The binder covers a largely helical surface of a CBS domain-containing protein from Methanomicrobia, where a hydrophobic patch is bordered by polar side chains. Every structure and binding outcome described here is a computational prediction, not a measurement.

Target sequence: MKVKDLPIFDEFIRVHGETTVTEAAKRMVDDGVMDVIVVDAENRILGVVTLFTILEKVLAQGLDPSKVRCQEIVSANFATITKDSDVSQGITKYMAIQLSEGSDIPGLVVVEGKKLIGLLSVGDMLAAVAPRKQYKFSMV

Starting minibinder: YFNAEAAELLIAIPRAGNDPAARAEVARRFRPLVRYAKDQDPDFGFAVNDRGNVVERETGHIYRLPQ

The predicted pose of the binder on its target:
């Protein structure tokens, strides 16, 4: 079971670095996600913007989010995995990071080289290792 | 073994929060999980070193786990 076999394309937003924080926040609300991966014109990762990043670097600073671009506030605090890795590798890396540093990362950013492929979320990891549903044919 | 324990530990991590004792208990359960995974797959990318920390084999990076 490889990382690429999971729904790694569904639970994040990708924005260009020139996207304003207001527009990114609107997309986060519309899509129901808490994390934005910021890329350049070549789809290379510039960093991550979270709800806390916006709170810390925009709102708490009294800045106008319509005048701040996402590339100005990105965090480099993210971890990566390749699409061809086994999911067990991703789970192990995620747990090692959480136990060692206590970083609140959304999961692992799936990459090929420096380019964004997707996000391996905790939900994806749980779905991969959750007990298989009992196959039911009703007897009563 | 791996799937059931991994699921429990993934749930336990956020519940442990910043509590050192709870984090140490999760780490105590995590180490044998890593050892088991490596024993089952010689190409597994992580190992537990002699100090009980997790090493990423490709990079040599050491994740220092709570004791």
């Amino acid at each position: 079971m490889k990382v690429k076999d999971l729904p790694i394309f569904d639970e994040f937003i990708r924005v260009h670095g020139e996207t304003t924080v207001t527009e990114a926040a609107k997309r986060m609300v519309d899509d129901g996600v808490m994390d934005v991966i910021v890329v350049d014109a070549e789809n290379r990762i510039l960093g991550v913007v979270t709800l806390f990043t916006i709170l810390e670097k925009v709102l708490a600073q009294g800045l106008d989010p319509s005048k701040v671009r996402c590339q100005e506030i990105v965090s480099a605090n993210f971890a990566t995995i390749t699409k061809d890795s086994d999911v067990s590798q991703g789970i192990t890396k995620y747990m090692a990071i959480q136990l060692s540093e206590g970083s609140d990362i959304p999961g692992l950013v799936v990459v090929e080289g420096k380019k964004l492929i997707g996000l391996l979320s905790v939900g994806d990891m749980l779905a991969a290792v959750a007990p298989r549903k009992q196959y039911k044919f009703s007897m009563v | 073994y791996f799937n059931a324990e991994a699921a429990e530990l993934l749930i336990a991590i956020p519940r442990a929060g910043n509590d050192p004792a709870a984090r140490a208990e999760v780490a105590r359960r995590f180490r044998p999980l890593v050892r088991y995974a490596k024993d089952q797959d010689p190409d597994f990318g992580f190992a537990v070193n002699d100090r009980g920390n997790v090493v990423e084999r490709e990079t040599g990076h050491i994740y220092r786990l709570p004791q």

Positions up to 67 refer to the binder, and higher numbers to the target. Each variant is built from, and compared with, the best design so far.

Problem. What follows from F to Y at position 30 and F to L at position 44?

Solution. Predicted binding is about the same, so the starting design stays. On the second helix, Y30 keeps its ring against target M95, A96 and L99 and adds hydrogen bonds to the target backbone. In the loop, L44 loses S88 and T92, possibly offsetting any gain.

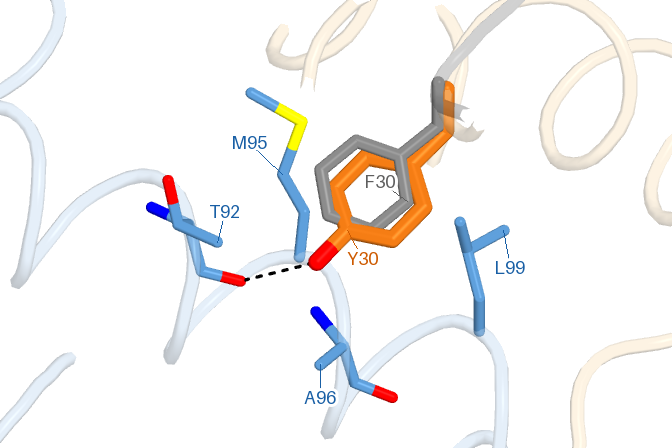
F to Y at position 30 beside T92, M95, A96 and L99, with the old side chain gray, the new orange and target residues blue. Throughout, dashed lines are the polar contacts of just the one model drawn; some don't hold up in repeat predictions, and the text doesn't count them.

Problem. How do A to W at position 6 and F to Q at position 46 fare?

Solution. Predicted affinity decreases sharply, with no reliable placement of the binder. Tryptophan may crowd target V129, while glutamine removes the first-strand ring that covers Q89, T92 and K93.

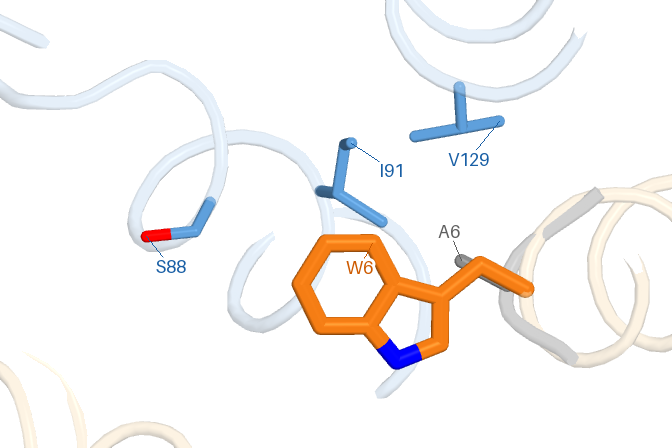
A to W at position 6, near target S88, I91 and V129.

Problem. What about L to Y at position 33 and F to H at position 46?

Solution. Predicted binding is far weaker, and the complex is uncertain. L33 only grazes target M95, so tyrosine might disturb the binder's own packing; histidine may be too polar to replace F46.

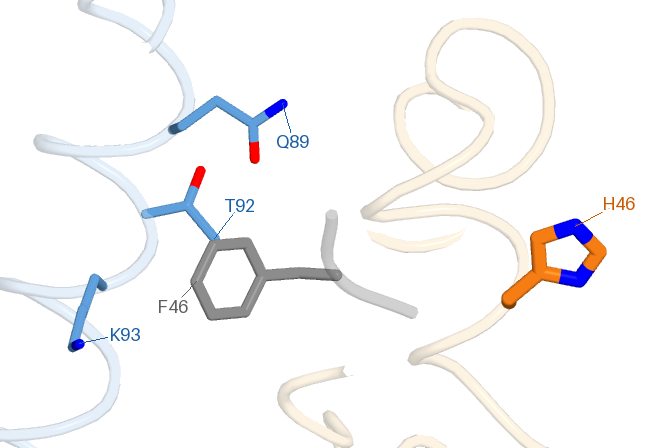
F to H at position 46, overlaid on the earlier pose by target Q89, T92 and K93.

Problem. What comes of I to L at position 11, L to R at position 33 and F to S at position 46?

Solution. These replacements are expected to hurt greatly, and no dependable arrangement emerges. I11 and L33 hardly meet the target, so the lost F46 ring is a plausible cause, though arginine could also upset the fold.

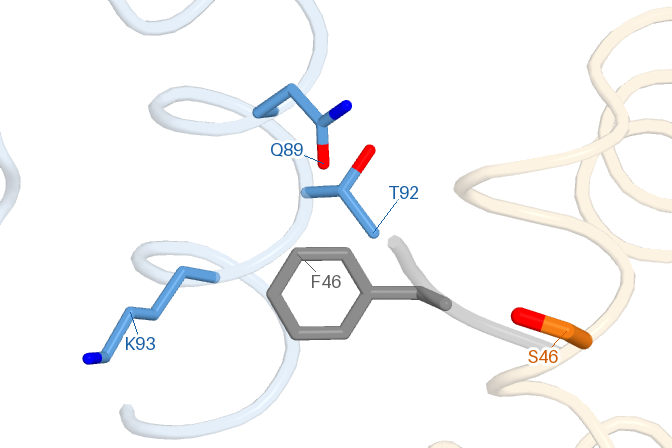
F to S at position 46, overlaid on the earlier pose by target Q89, T92 and K93.

Problem. How do Y to G at position 1, N to Y at position 3 and F to Y at position 44 fare?

Solution. Predicted binding is stronger, and all three are carried forward. Y44 retains the ring's contacts and hydrogen-bonds to target T92 and the S88 backbone, suggesting that a hydroxyl suits this polar border. On the first helix, Y3 reaches I91 as well as V129. Position 1 makes no lasting contact, but no replacement can be credited alone.

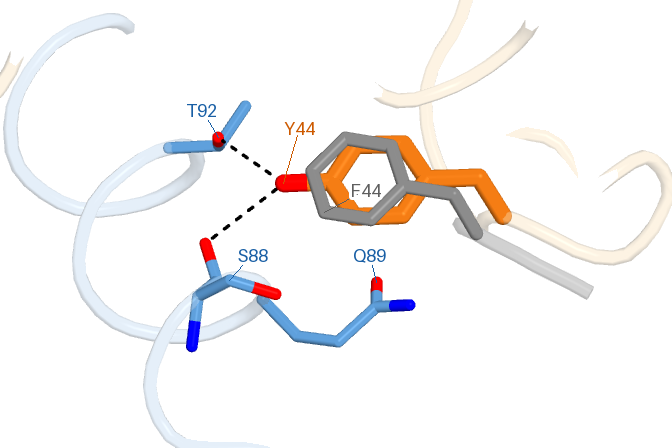
F to Y at position 44, beside target S88, Q89 and T92.

Problem. What happens with L to I at position 33 and Y to L at position 63?

Solution. Predicted affinity is essentially unchanged, and neither is kept. I33 remains marginal, while L63 on the third strand covers target A96 and I97 and adds S100, so a ring seems dispensable there.

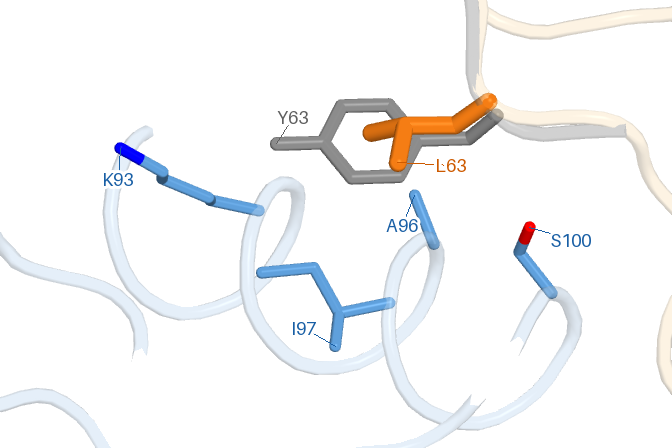
Y to L at position 63, near target A96, I97 and S100.

Problem. What about E to M at position 56, H to F at position 61 and Y to R at position 63?

Solution. Predicted binding is much weaker, and the binder shifts. M56 cannot form glutamate's salt bridge with target K93, R63 loses A96, and F61 makes no stable contact. Removing a negative charge and adding a positive one near that lysine may be costly.

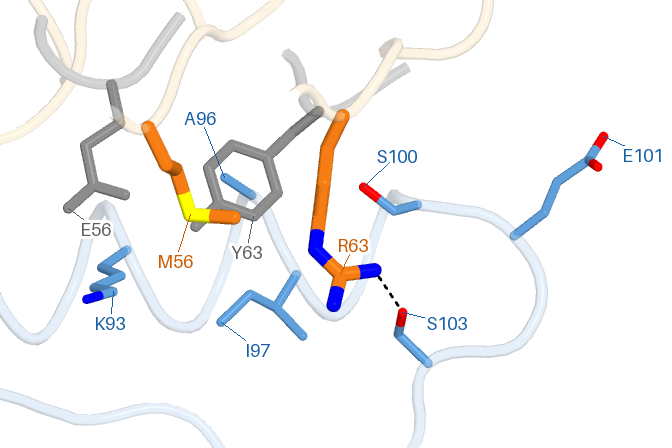
Y to R at position 63 and E to M at position 56, near target K93, A96 and I97.

Problem. What follows from Y to F at position 3, I to E at position 11 and Y to H at position 44?

Solution. Predicted binding holds level, and the variant is set aside. F3 loses target I91, while E11 settles against L126. H44 hydrogen-bonds to Q89 and T92, so another polar ring can apparently serve here.

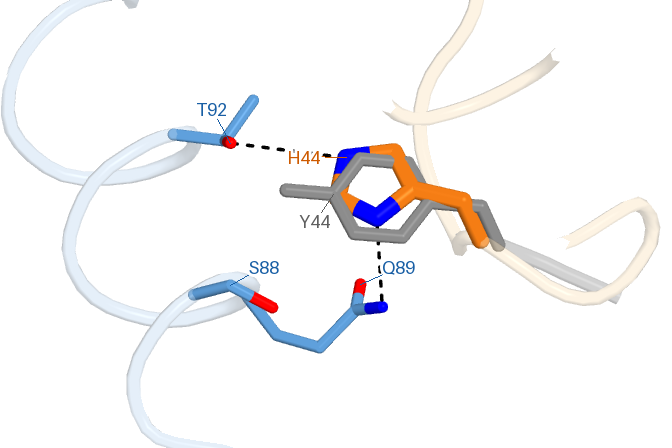
Y to H at position 44, beside target S88, Q89 and T92.

Problem. What comes of Y to D at position 3 and A to H at position 7?

Solution. Predicted affinity increases, and both replacements are carried forward. Where A7 touches only target V129, H7 extends from the first helix across L126, V129, A130 and P131. D3 gives up I91, which binder F2 picks up. Histidine's wider reach is a likely explanation, though it is not tested alone.

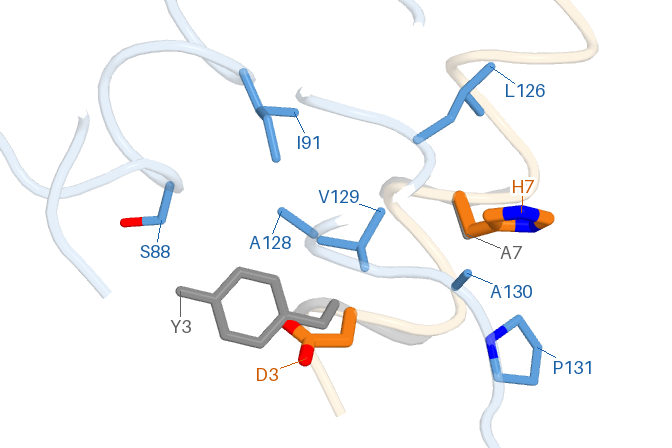
Y to D at position 3 and A to H at position 7, near target I91, L126, V129 and P131.

Problem. How do L to F at position 10 and Y to E at position 44 fare?

Solution. The pair is expected to hurt. F10 reaches further across the hydrophobic patch, to target V122 and V129, but E44 loses tyrosine's packing and hydrogen bonds. Neighbouring G45 also loses its backbone bond to Q89, suggesting a loosened loop.

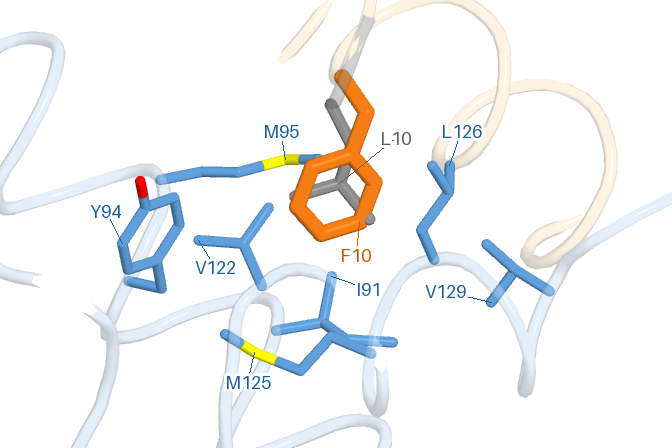
L to F at position 10, among target Y94, M95, V122 and L126.

Problem. What happens with Y to F at position 44 and F to M at position 46?

Solution. Little changes in predicted binding, and neither is adopted. F44 keeps the ring's packing without its hydrogen bonds, which cautions against crediting the hydroxyl alone for the earlier gain. M46 still lies against target T92 and K93, perhaps helped by its nonpolar length.

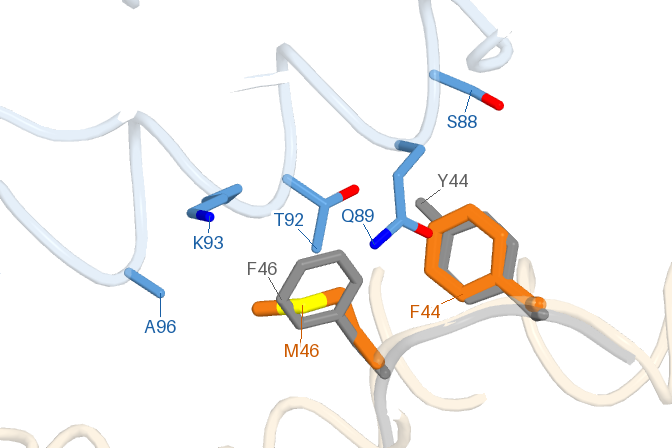
Y to F at position 44 and F to M at position 46, beside target S88, Q89, T92 and K93.

Problem. What about L to I at position 10, Y to S at position 44 and P to W at position 66?

Solution. Predicted affinity decreases. I10, branching closer to the backbone, loses target Y94 and M125, and little S44 only brushes Q89. New hydrogen bonds from W66 to the L99 and S100 backbone apparently cannot compensate.

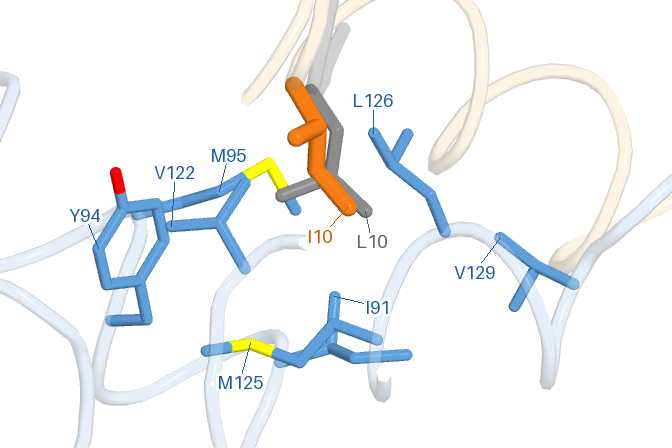
L to I at position 10, among target Y94, M95 and M125.

Problem. What follows from L to F at position 10 and E to Y at position 56?

Solution. Predicted binding is weaker. F10 again touches more of the patch, but the salt bridge to target K93 disappears, and binder R23 and V26 no longer pack against L99. Either the added bulk or the lost charge could be responsible.

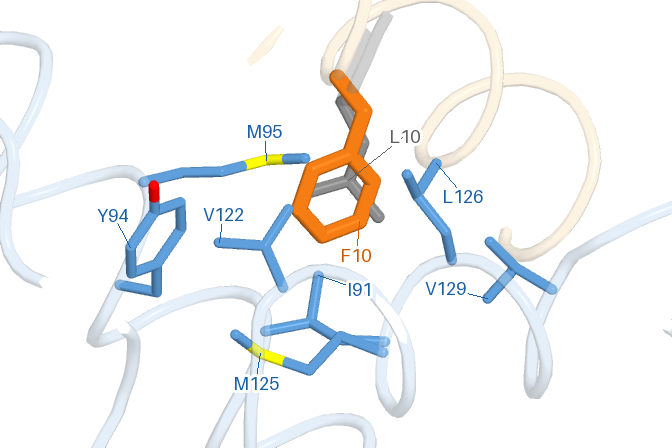
L to F at position 10, among target I91, V122, L126 and V129.

Problem. What comes of D to L at position 3, I to W at position 13 and Y to W at position 63?

Solution. Together they are expected to hurt. L3 stays on target V129, W13 adds L99 and a hydrogen bond to Q98, and W63 adds S100. However, binder F2, H7 and L9 lose I91, L126 and M95 respectively, so the large rings may displace the first helix.

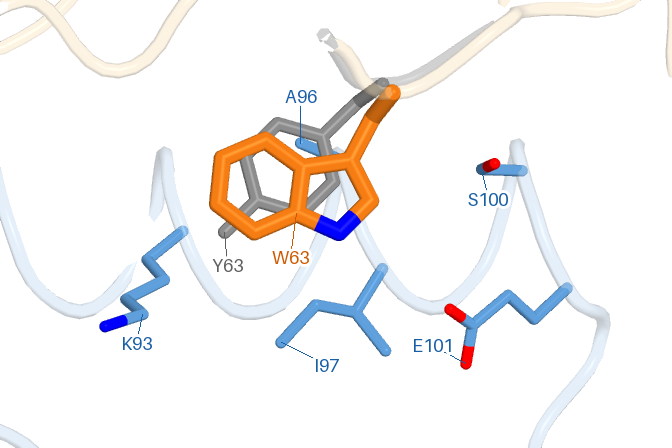
Y to W at position 63, near target A96, I97 and S100.

Problem. How do F to K at position 30 and F to L at position 46 fare?

Solution. Predicted affinity decreases steeply, leaving the binding geometry unresolved. Lysine brings a charge to where F30 meets nonpolar target M95, A96 and L99, a probable mismatch. Leucine may also cover less than F46.

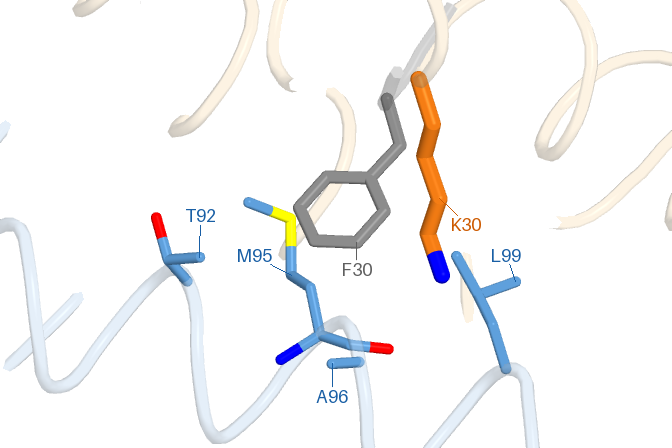
F to K at position 30, overlaid on the earlier pose by target M95, A96 and L99.

Problem. What happens with L to Y at position 10, F to Y at position 30 and E to Q at position 56?

Solution. Predicted binding is far weaker, with no trustworthy model of the complex. Since Y30 is tolerated in an earlier variant, suspicion falls on burying a hydroxyl at position 10 and removing the charge facing target K93.

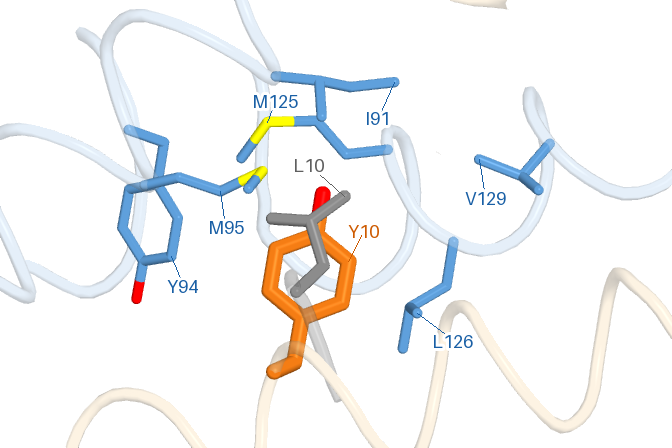
L to Y at position 10, among target Y94, M95, M125 and L126.

Problem. What about I to A at position 11 and V to I at position 26?

Solution. No real difference in binding is predicted, so the best design so far stands. A11 only skims target L126, as isoleucine does, and I26 preserves valine's hydrophobic contact with L99.

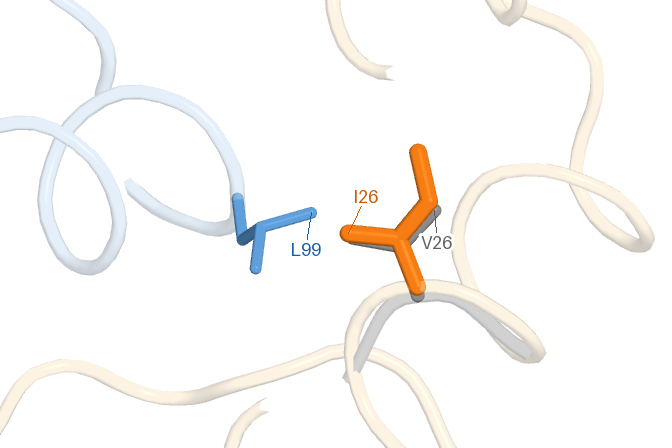
V to I at position 26, beside target L99.

Problem. What follows from L to R at position 10 and Y to H at position 44?

Solution. This variant is expected to hurt badly, and the binder cannot be placed reliably. H44 is tolerated earlier, so the likelier cause is arginine's charge in the hydrophobic patch that leucine fills.

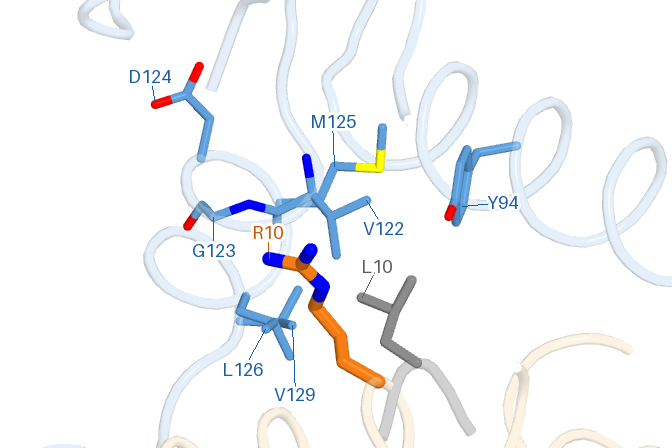
L to R at position 10, overlaid on the earlier pose by target Y94, M125 and L126.

Problem. What comes of L to V at position 10, I to Y at position 13 and Y to W at position 63?

Solution. Predicted affinity decreases. The shorter V10 loses target I91, Y94 and M125, probably underfilling the patch. Y13 gains L99 and a hydrogen bond to the Q98 backbone, and W63 gains S100, but enlarging both positions again coincides with lost contacts at binder F2 and L9.

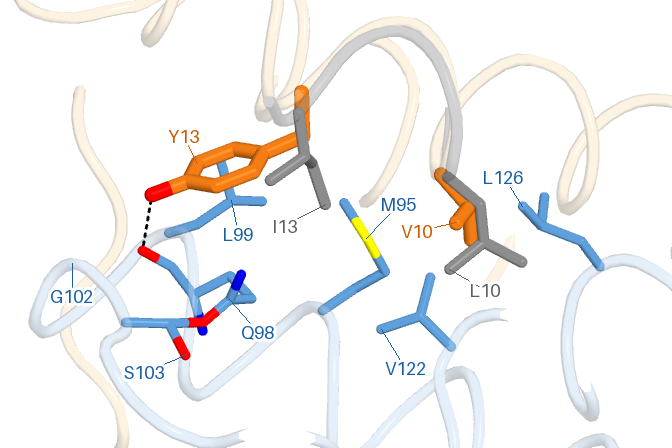
L to V at position 10 and I to Y at position 13, near target M95, Q98, L99 and L126.

The best design overall carries G1, D3, H7 and Y44. Its interface is confidently modelled, and its predicted binding is far stronger than the starting design's.

Final sequence: GFDAEAHELLIAIPRAGNDPAARAEVARRFRPLVRYAKDQDPDYGFAVNDRGNVVERETGHIYRLPQ

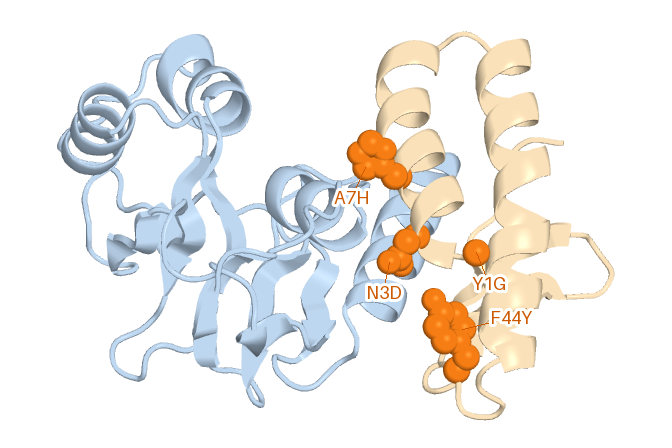
The final complex, with the target pale blue, the binder pale orange and side chains that differ from the start as orange spheres.

The predictions favor a hydrophobic centre: leucine at position 10 against target I91, Y94, M95, M125 and L126, and an aromatic ring at position 30 against M95, A96 and L99. Around it, they favor histidine at position 7, alongside aspartate at 3, and a ring such as tyrosine at 44 over target Q89 and T92. Phenylalanine or methionine suits position 46, glutamate at 56 pairs with target K93, and tyrosine or leucine at 63 covers A96 and I97.

Because replacements always come in groups, individual preferences remain inferences. The predictions argue against positive charge at positions 10, 30 and 63, resizing L10, small or acidic side chains at 44, polar ones at 46, losing the salt bridge, and enlarging positions 13 and 63 together.